# Fitting a minibinder to a basic face of ribosomal protein L13

The chemical problem at this site was a surface crowded with arginine and lysine, with hydrophobic side chains scattered among them. A binder had to accommodate the charges while covering the nonpolar patches. The target was 50S ribosomal protein L13 from a Candidatus Woesearchaeota archaeon, and the binder was a 93-residue helical minibinder. All complexes were modelled, and the binding outcomes were predicted from those models rather than measured.

Target sequence: MTERIIDAKEALVGRLATVVAKAALLGDTIKIINCEQAVVSGTKQHILQRAVQYYQRGIHTKGPFVSRLPDRYVRRIIRGMLPHKQPKGIAAYRRIMCYMGIPEDLKTKTIENISEAHVSKLRGTGYLTIQEICTSLGGKR

Starting binder: DEEETIKILRKKVKKAKKALKEGDNYKAYHIKKEIKRILNDNYGVNVGLKVYYELFPDDDDEDNEYIKKYDKYFELTKDEIKEYKKIIDKALS

Folding the sequences together gives this model.
């Protein structure tokens, strides 16, 4: 069981989520930082249409800003990569925490980058950051 | 050490509840995530999350619903129950 701190900056969220879900299923504790700076590939219209569907399904909110925060968006994508209705998937999901920016006490720890998820591996037209997606849906930081 | 951890938790819980009372939900959200991380790091996810939802029972985020739905899969051991009760007594006192 290993604690891993992973920087989501400029990471393709789908590829990042696959790596994180696999590690969490193996017992690792995962903390993802800079979630607002992760990216989703695709056209703006397609990305936003999918994001609306995610937020309309099962959204339960109190307070004006919490439901649309980038860290919740990223964590929900990772949940979709897990067998989240089985004990193993539920346990893995509990081992994953997502953050906007970098919590102060994590700045002194070893921070990983997932090179295979980096946006530079993308060949194609476009992407949006998680921040841009959440802002377009009326969310705030 | 454990005594210092409880001291930090007590301070952050007070600060988070003050932010909630003042309607500053954004500030409260971030402090609550710090509390959750500290609990999980020091006591493990099973004890940590149970303590967290006792401290903030009105927290209605996606994690709370998920835990309630699948709580039967996360029964605490005898040692974990002892640790949970100790933390609750110290943090809420």
């Amino acid at each position: 069981m290993t604690e891993r701190i992973i920087d989501a900056k400029e990471a393709l969220v789908g590829r990042l989520a696959t790596v994180v879900a696999k590690a969490a299923l193996l017992g690792d504790t995962i903390k993802i930082i800079n979630c607002e700076q992760a990216v989703v590939s695709g056209t703006k219209q397609h990305i936003l249409q999918r994001a609306v569907q995610y937020y309309q399904r099962g959204i339960h909110t109190k307070g004006p800003f919490v439901s649309r925060l980038p860290d919740r968006y990223v964590r929900r994508i990772i949940r979709g990569m897990l067998p989240h209705k089985q004990p193993k998937g539920i346990a893995a999901y509990r081992r994953i925490m997502c953050y906007m920016g970098i919590p102060e006490d994590l700045k002194t720890k070893t921070i990983e980058n997932i090179s295979e998820a980096h946006v530079s591996k993308l060949r194609g037209t476009g992407y949006l950051t998680i921040q841009e997606i959440c802002t377009s849906l009326g969310g705030k930081r | 050490d454990e005594e210092e951890t409880i001291k930090i938790l007590r301070k952050k819980v007070k600060k988070a509840k003050k932010a909630l009372k003042e309607g500053d939900n954004y500030k409260a959200y971030h402090i609550k995530k710090e509390i959750k991380r500290i609990l999980n790091d020091n006591y493990g996810v099973n004890v940590g999350l149970k303590v967290y939802y006792e401290l903030f029972p009105d927290d209605d985020d996606e994690d709370n619903e998920y835990i309630k739905k699948y709580d039967k899969y996360f029964e605490l051991t005898k040692d974990e129950i002892k640790e949970y009760k100790k933390i609750i007594d110290k943090a809420l006192s």

Each trial edited the best design so far, initially the starting binder, and was compared with it.

## Helix 2 and the facing positions of helix 4

Trial 1, R37K/Y73D, was predicted to bind worse. The binder's Arg37 had rested against target Lys31, Met97 and Tyr99, hydrogen bonding to Tyr99 and forming a salt bridge with Asp105. Binder Tyr73 had covered target Pro87 and Ile90. Lysine offers fewer hydrogen-bonding options than arginine, and aspartate suits a nonpolar patch poorly, but the variant could not be placed reliably and either edit could have been responsible.

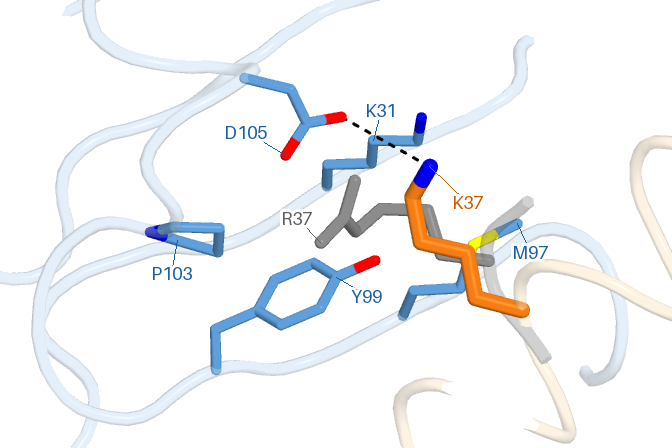
R37K near target Lys31, Met97, Tyr99 and Asp105, with the old side chain gray, the new one orange and target residues blue. In every panel, a dashed line is a polar contact in that particular model; a bond that most other predictions lack is treated as absent in the text.

Trial 2 made Y29E/Y66P, and a weaker binder was expected. Binder Tyr29 had lain against target Val66, Leu69 and Arg72 and hydrogen bonded to target Asp71. Binder Tyr66 had contacted target Ile90, Tyr93 and His84. The model gave no dependable arrangement, though an acid beside an aspartate and a proline in helix 4 were both plausible liabilities.

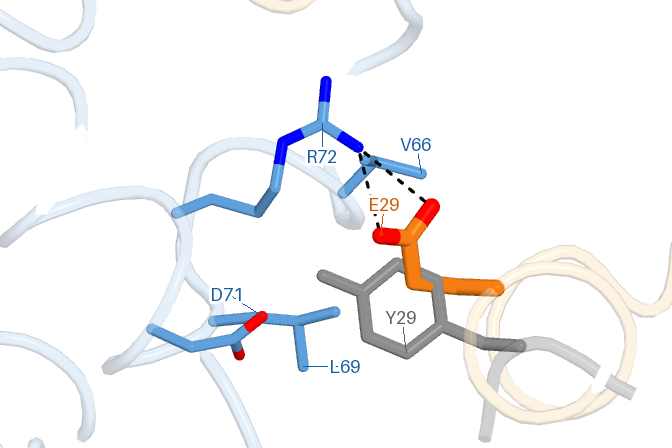
Y29E beside target Val66, Leu69, Asp71 and Arg72.

In trial 3, N40K alone was predicted to bind worse. The binder's Asn40 had only grazed target Met97, and the lysine variant's position on the target was uncertain, so the contacts did not explain the result.

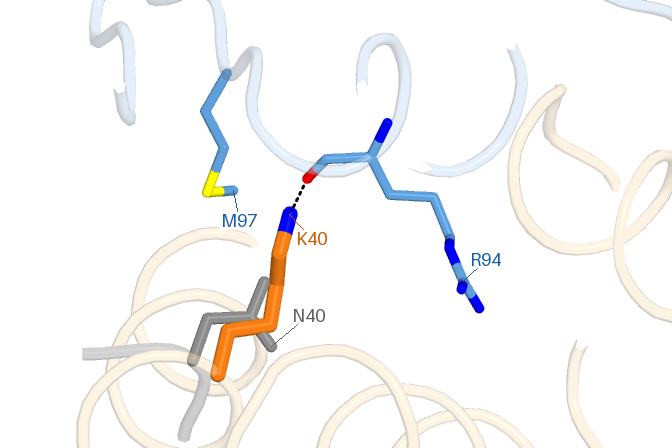
N40K near target Arg94 and Met97.

Trial 4, Y29H/I67E, was expected to be a stronger binder and became the best design so far. The smaller His29 kept the hydrogen bond to target Asp71 and still lay against Val66, Leu69 and Arg72. Binder Ile67 had hardly reached target Arg94, whereas Glu67 formed a salt bridge with target Arg75 and leaned on Tyr93. Binder Tyr26 also gained contact with target Lys140. The new charge pair was an appealing explanation, but neither edit was tested alone.

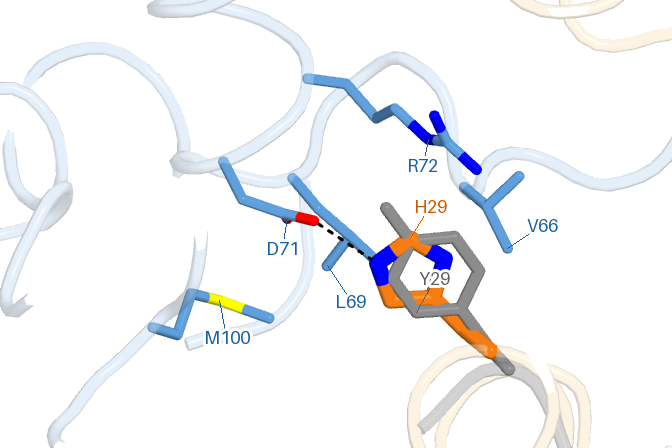
Y29H among target Val66, Leu69, Asp71 and Arg72.

With H29A/E67Y, trial 5 was predicted to bind far worse. No trustworthy complex emerged. Alanine could not supply the histidine's hydrogen bond to target Asp71, and tyrosine had no charge to offer target Arg75, so the variant probably suffered from removing one or both interactions.

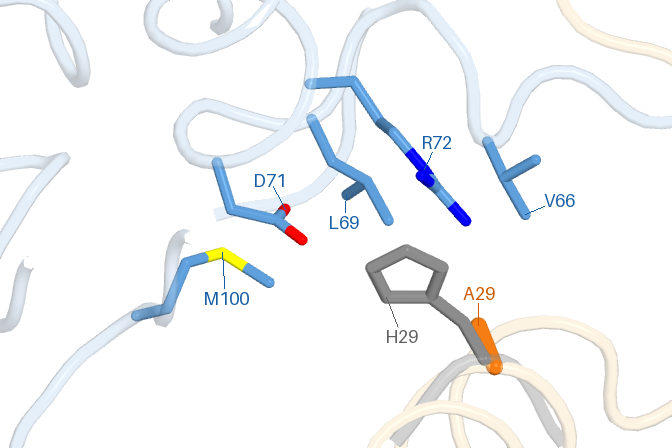
H29A, with the variant laid onto the earlier design's pose, near target Leu69, Asp71 and Arg72.

## The polar and charged positions

D41E/E62D, in trial 6, was expected to give a weaker binder. Binder Glu41 kept the salt bridge to target Lys31 but now lay near the negative Asp105 as well as Glu3. The shorter Asp62 still paired with target Arg76 and Arg79, while binder Tyr26 lost touch with target Lys140. Added repulsion at position 41 may have contributed, although the edits were not separated.

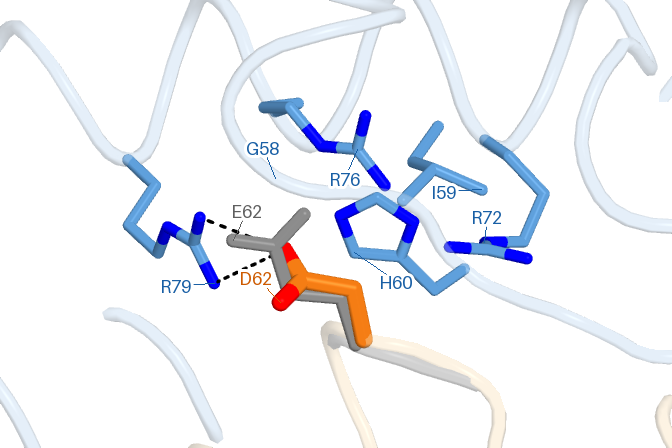
E62D with target Arg72, Arg76 and Arg79.

Trial 7 introduced N40Y and was predicted to bind worse. The ring settled against target Met97, which asparagine had only brushed. However, binder Lys36 lost its packing on Met97, Arg37 its packing on target Tyr99, and Tyr26 its contact with target Lys140. The tyrosine seemed to gain its contact at the expense of others along helix 2.

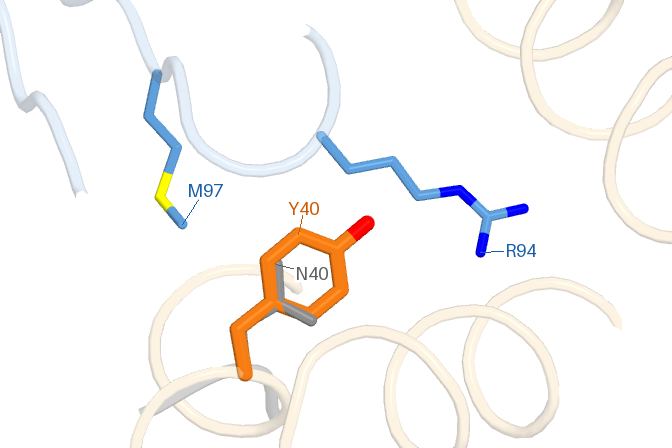
N40Y next to target Arg94 and Met97.

For trial 8, E62D/D71V, the prediction was a much weaker binder. Binder Glu62 had paired with target Arg76 and Arg79, and the binder's own Asp71 with target Arg94. The variant's placement was unresolved. Since Asp62 had kept its salt bridges in trial 6, suspicion fell more on the uncharged valine, though this was only an inference.

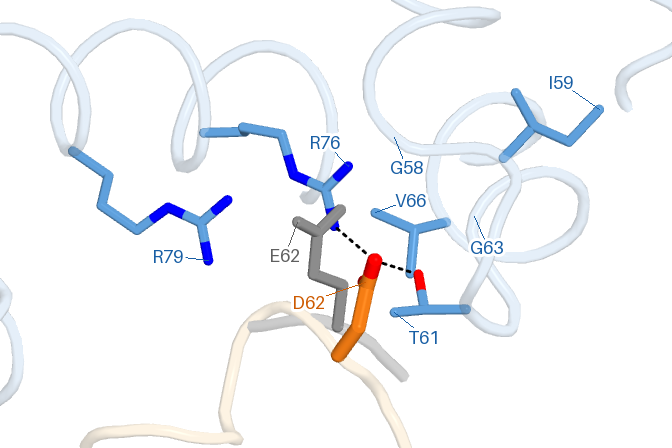
E62D near target Val66, Arg76 and Arg79.

Trial 9 combined K33I/N40K, was predicted to bind better, and became the best design so far. Binder Lys33 had formed a salt bridge with target Asp71 and a hydrogen bond to the Cys98 backbone, but had also sat close to the positive Arg72. Ile33 gave up all of these and kept the packing against target Tyr99. Lys40 lay along target Met97 and hydrogen bonded to the backbone of Arg94, despite the nearby charge of Arg75. Binder Asn64 gained a hydrogen bond to target Arg72.

N40K alone had been unfavorable in the starting binder, so its effect may have depended on its surroundings. Removing a positive charge at position 33 could have made another at 40 tolerable, but K33I was never tested alone.

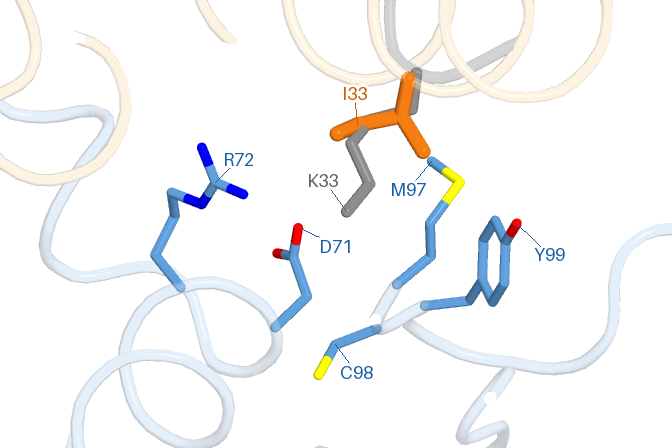
K33I among target Asp71, Arg72, Cys98 and Tyr99.

## The loop at position 60 and helix 4

The single edit of trial 10, D60P, was expected to make a stronger binder, and it was carried forward. Binder Asp60 had made no lasting contact with the target, whereas Pro60 rested against target Pro64. The gain plausibly came from this small nonpolar contact, and proline may also have stiffened the binder's loop.

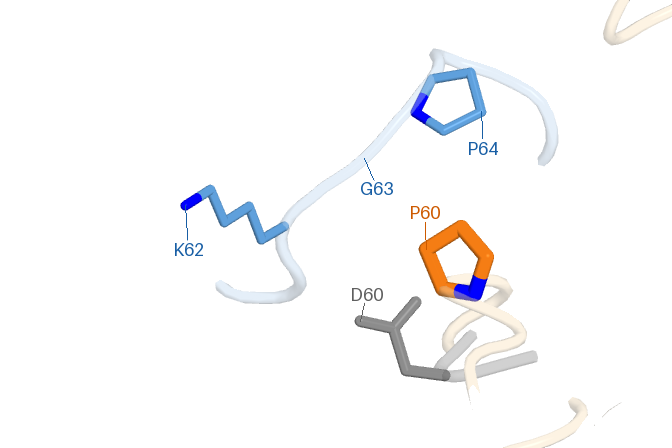
D60P beside target Lys62, Gly63 and Pro64.

Trial 11, Y66M, was predicted to bind much worse. Methionine touched target Arg79, Ile90 and Tyr93, as the tyrosine had, and also reached His84. Binder Asp63 gained a salt bridge to target Arg79 but lost its packing against Arg72 and Arg75. These contacts did not readily explain so large a drop. Perhaps a flat, rigid ring fitted this spot in a way that a flexible chain could not.

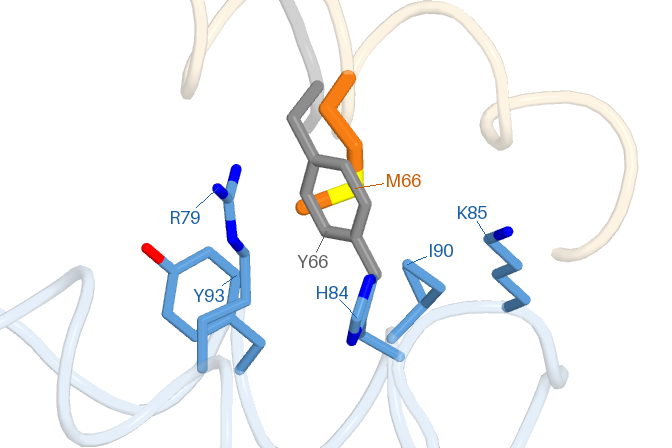
Y66M among target Arg79, His84, Ile90 and Tyr93.

A far weaker binder was expected from Y70L/D71L in trial 12. Binder Tyr70 had lain against target Lys85 and Ile90, and binder Asp71 had paired with target Arg94. The model could not settle on a convincing complex. As in trial 8, a large loss accompanied a hydrophobic replacement for this aspartate, but again a second edit clouded the cause.

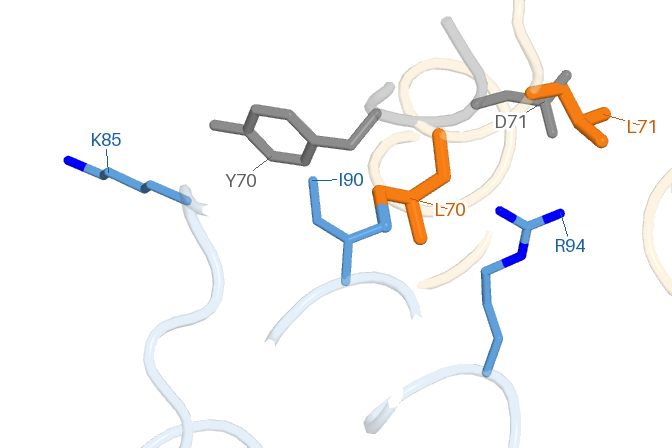
Y70L/D71L near target Lys85, Ile90 and Arg94.

Trial 13 brought N25V/E67A and was predicted to bind far worse. Binder position 25 exchanged contact with target Pro64 for contact with Val66. Ala67 lost the salt bridge to target Arg75 and scarcely reached Arg94, and binder Asn46 also lost its hydrogen bond to Arg94. The result was consistent with an important acid at position 67, though the valine could have shared the blame.

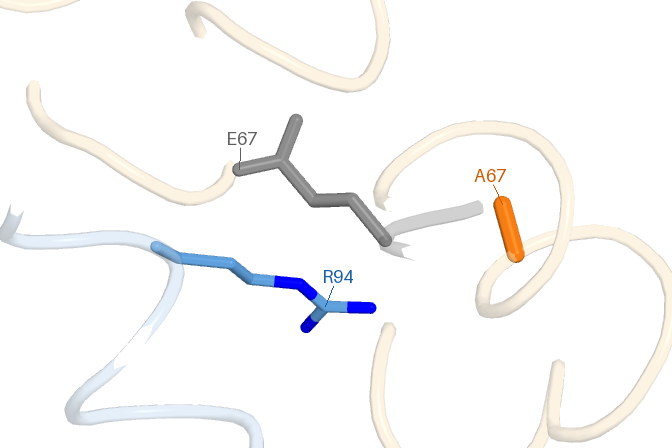
E67A near target Arg94, with the old binder laid onto the new pose.

In trial 14, E62L by itself was expected to be a much weaker binder. Binder Glu62 had bridged to target Arg76 and Arg79, while leucine found no stable partner. Binder Asp63 and Glu67 also lost packing against target Arg75 and Arg94, respectively. With no other edit involved, this was the clearest evidence that these arginines favored an acidic partner.

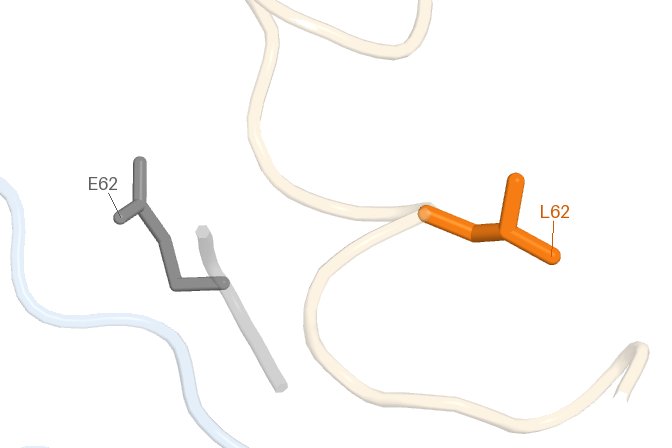
E62L, with the old binder laid onto the new pose and no target residue close enough to be drawn.

## Helix 2 and the loop after helix 4

R37W, the edit in trial 15, was predicted to bind far worse. Tryptophan kept the binder's packing on target Lys31, Met97 and Tyr99 and added Leu106. It lost the arginine's hydrogen bond to Tyr99 and salt bridge to Asp105, and binder Tyr66 came away from target Ile90. Extra nonpolar surface apparently could not replace those polar interactions. Trial 1 hinted that charge alone might not suffice either, although its lysine had come with another edit.

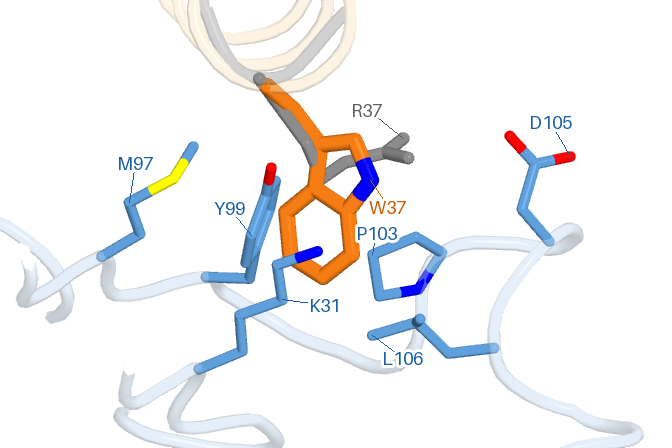
R37W among target Lys31, Met97, Tyr99, Asp105 and Leu106.

Trial 16 paired Y26W/E67Q, and the expectation was a much weaker binder. Binder Trp26 kept contact with target Leu69 and Lys140 and extended to Arg141. Gln67 touched target Tyr93 and made a backbone hydrogen bond with Arg94, but the salt bridge to Arg75 was gone. Glutamine is close to glutamate in size, which pointed toward charge as the missing feature, without clearing the tryptophan.

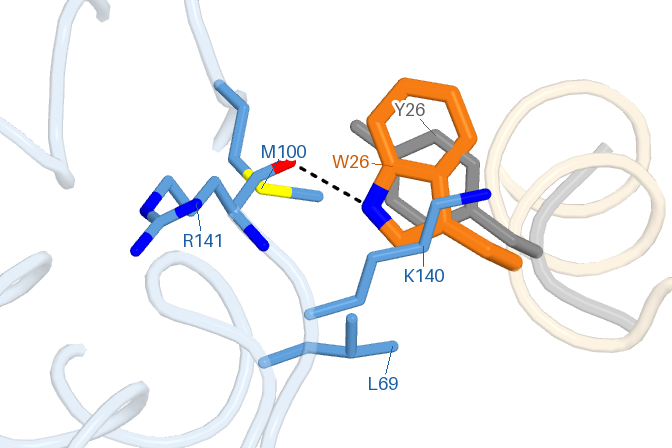
Y26W beside target Leu69, Lys140 and Arg141.

Y26E/K36V, in trial 17, was predicted to bind much worse. Binder Tyr26 had covered target Leu69 and Lys140, while Lys36 had lain on target Met97, close to Arg72 and Arg75. The variant had no well-defined placement. Any relief of repulsion may have been outweighed by losing the ring, the lysine's long reach, or both.

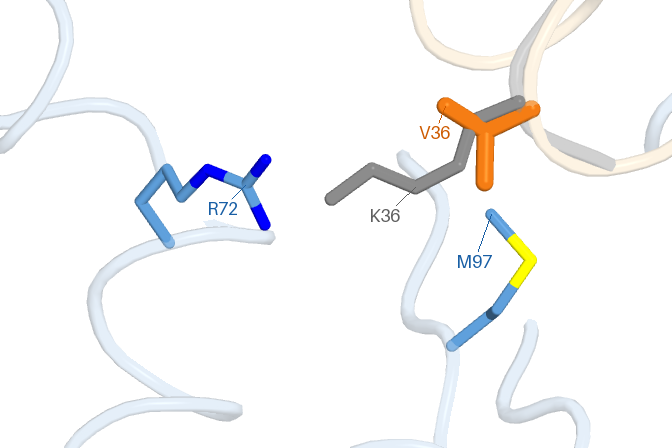
K36V, with the variant laid onto the earlier design's pose, near target Arg72 and Met97.

Trial 18, K40L/F74L, was expected to be a far weaker binder. Leucine could not reproduce the side-chain hydrogen bonding of binder Lys40, which had reached the target's Arg94 backbone. It also offered less surface than binder Phe74 had laid over target Ile90, Ala91 and Arg94. The modelled complex was too uncertain to show which mattered.

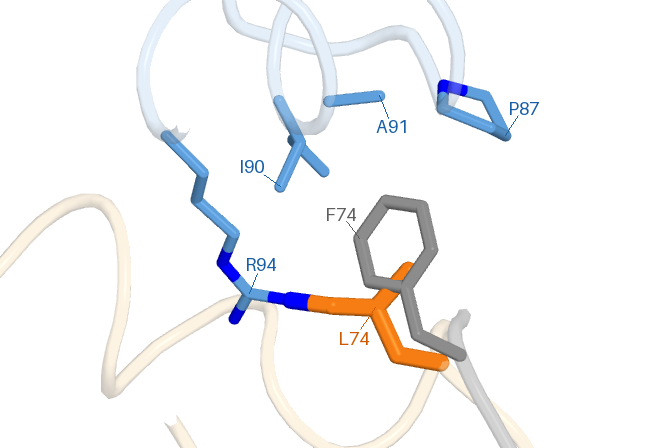
F74L near target Pro87, Ile90, Ala91 and Arg94.

## The whole interface

The best design overall came from trial 10 and carried Y29H/K33I/N40K/D60P/I67E. It was predicted to bind far better than the starting binder, and its interface was modelled with confidence.

Final binder: DEEETIKILRKKVKKAKKALKEGDNYKAHHIKIEIKRILKDNYGVNVGLKVYYELFPDDPDEDNEYEKKYDKYFELTKDEIKEYKKIIDKALS

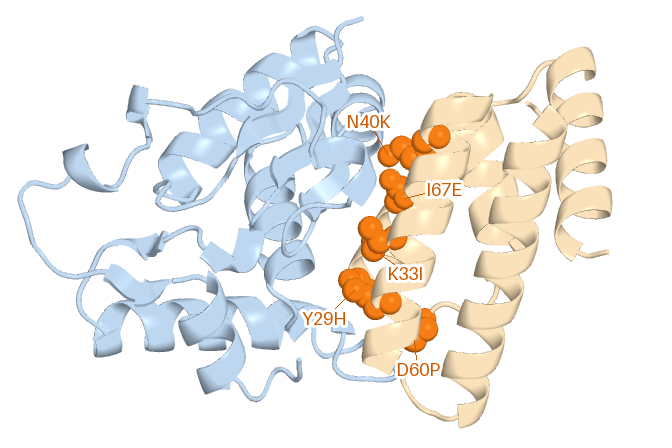
The whole final complex, with the target pale blue, the binder pale orange and the side chains that differ from the start as orange spheres.

## What this target wants from a binder

The predictions favored acids on helix 4 facing the target's arginines: binder Glu62 for Arg76 and Arg79, Glu67 for Arg75, and Asp71 for Arg94. Binder Asp61 and Asp63 added salt bridges but were never edited. Alongside these, the favored design kept aromatic rings at binder positions 66, 70, 73 and 74 around target Ile90, and a proline at 60 against target Pro64.

On helix 2, the models favored Arg37, which combined packing with polar bonds to target Tyr99 and Asp105. They also favored keeping Tyr26 over target Leu69, and a ring at 29 able to hydrogen bond to target Asp71. Ile33 and Lys40 were supported as a pair.

The edits to avoid, by these predictions, were those that neutralized the helix 4 acids, replaced the interface tyrosines and phenylalanine with non-aromatic side chains, or added bulk at positions 37 and 40. Among the retained residues, the evidence was firmest for Arg37, Pro60, Glu62 and Tyr66, where single edits isolated the effect.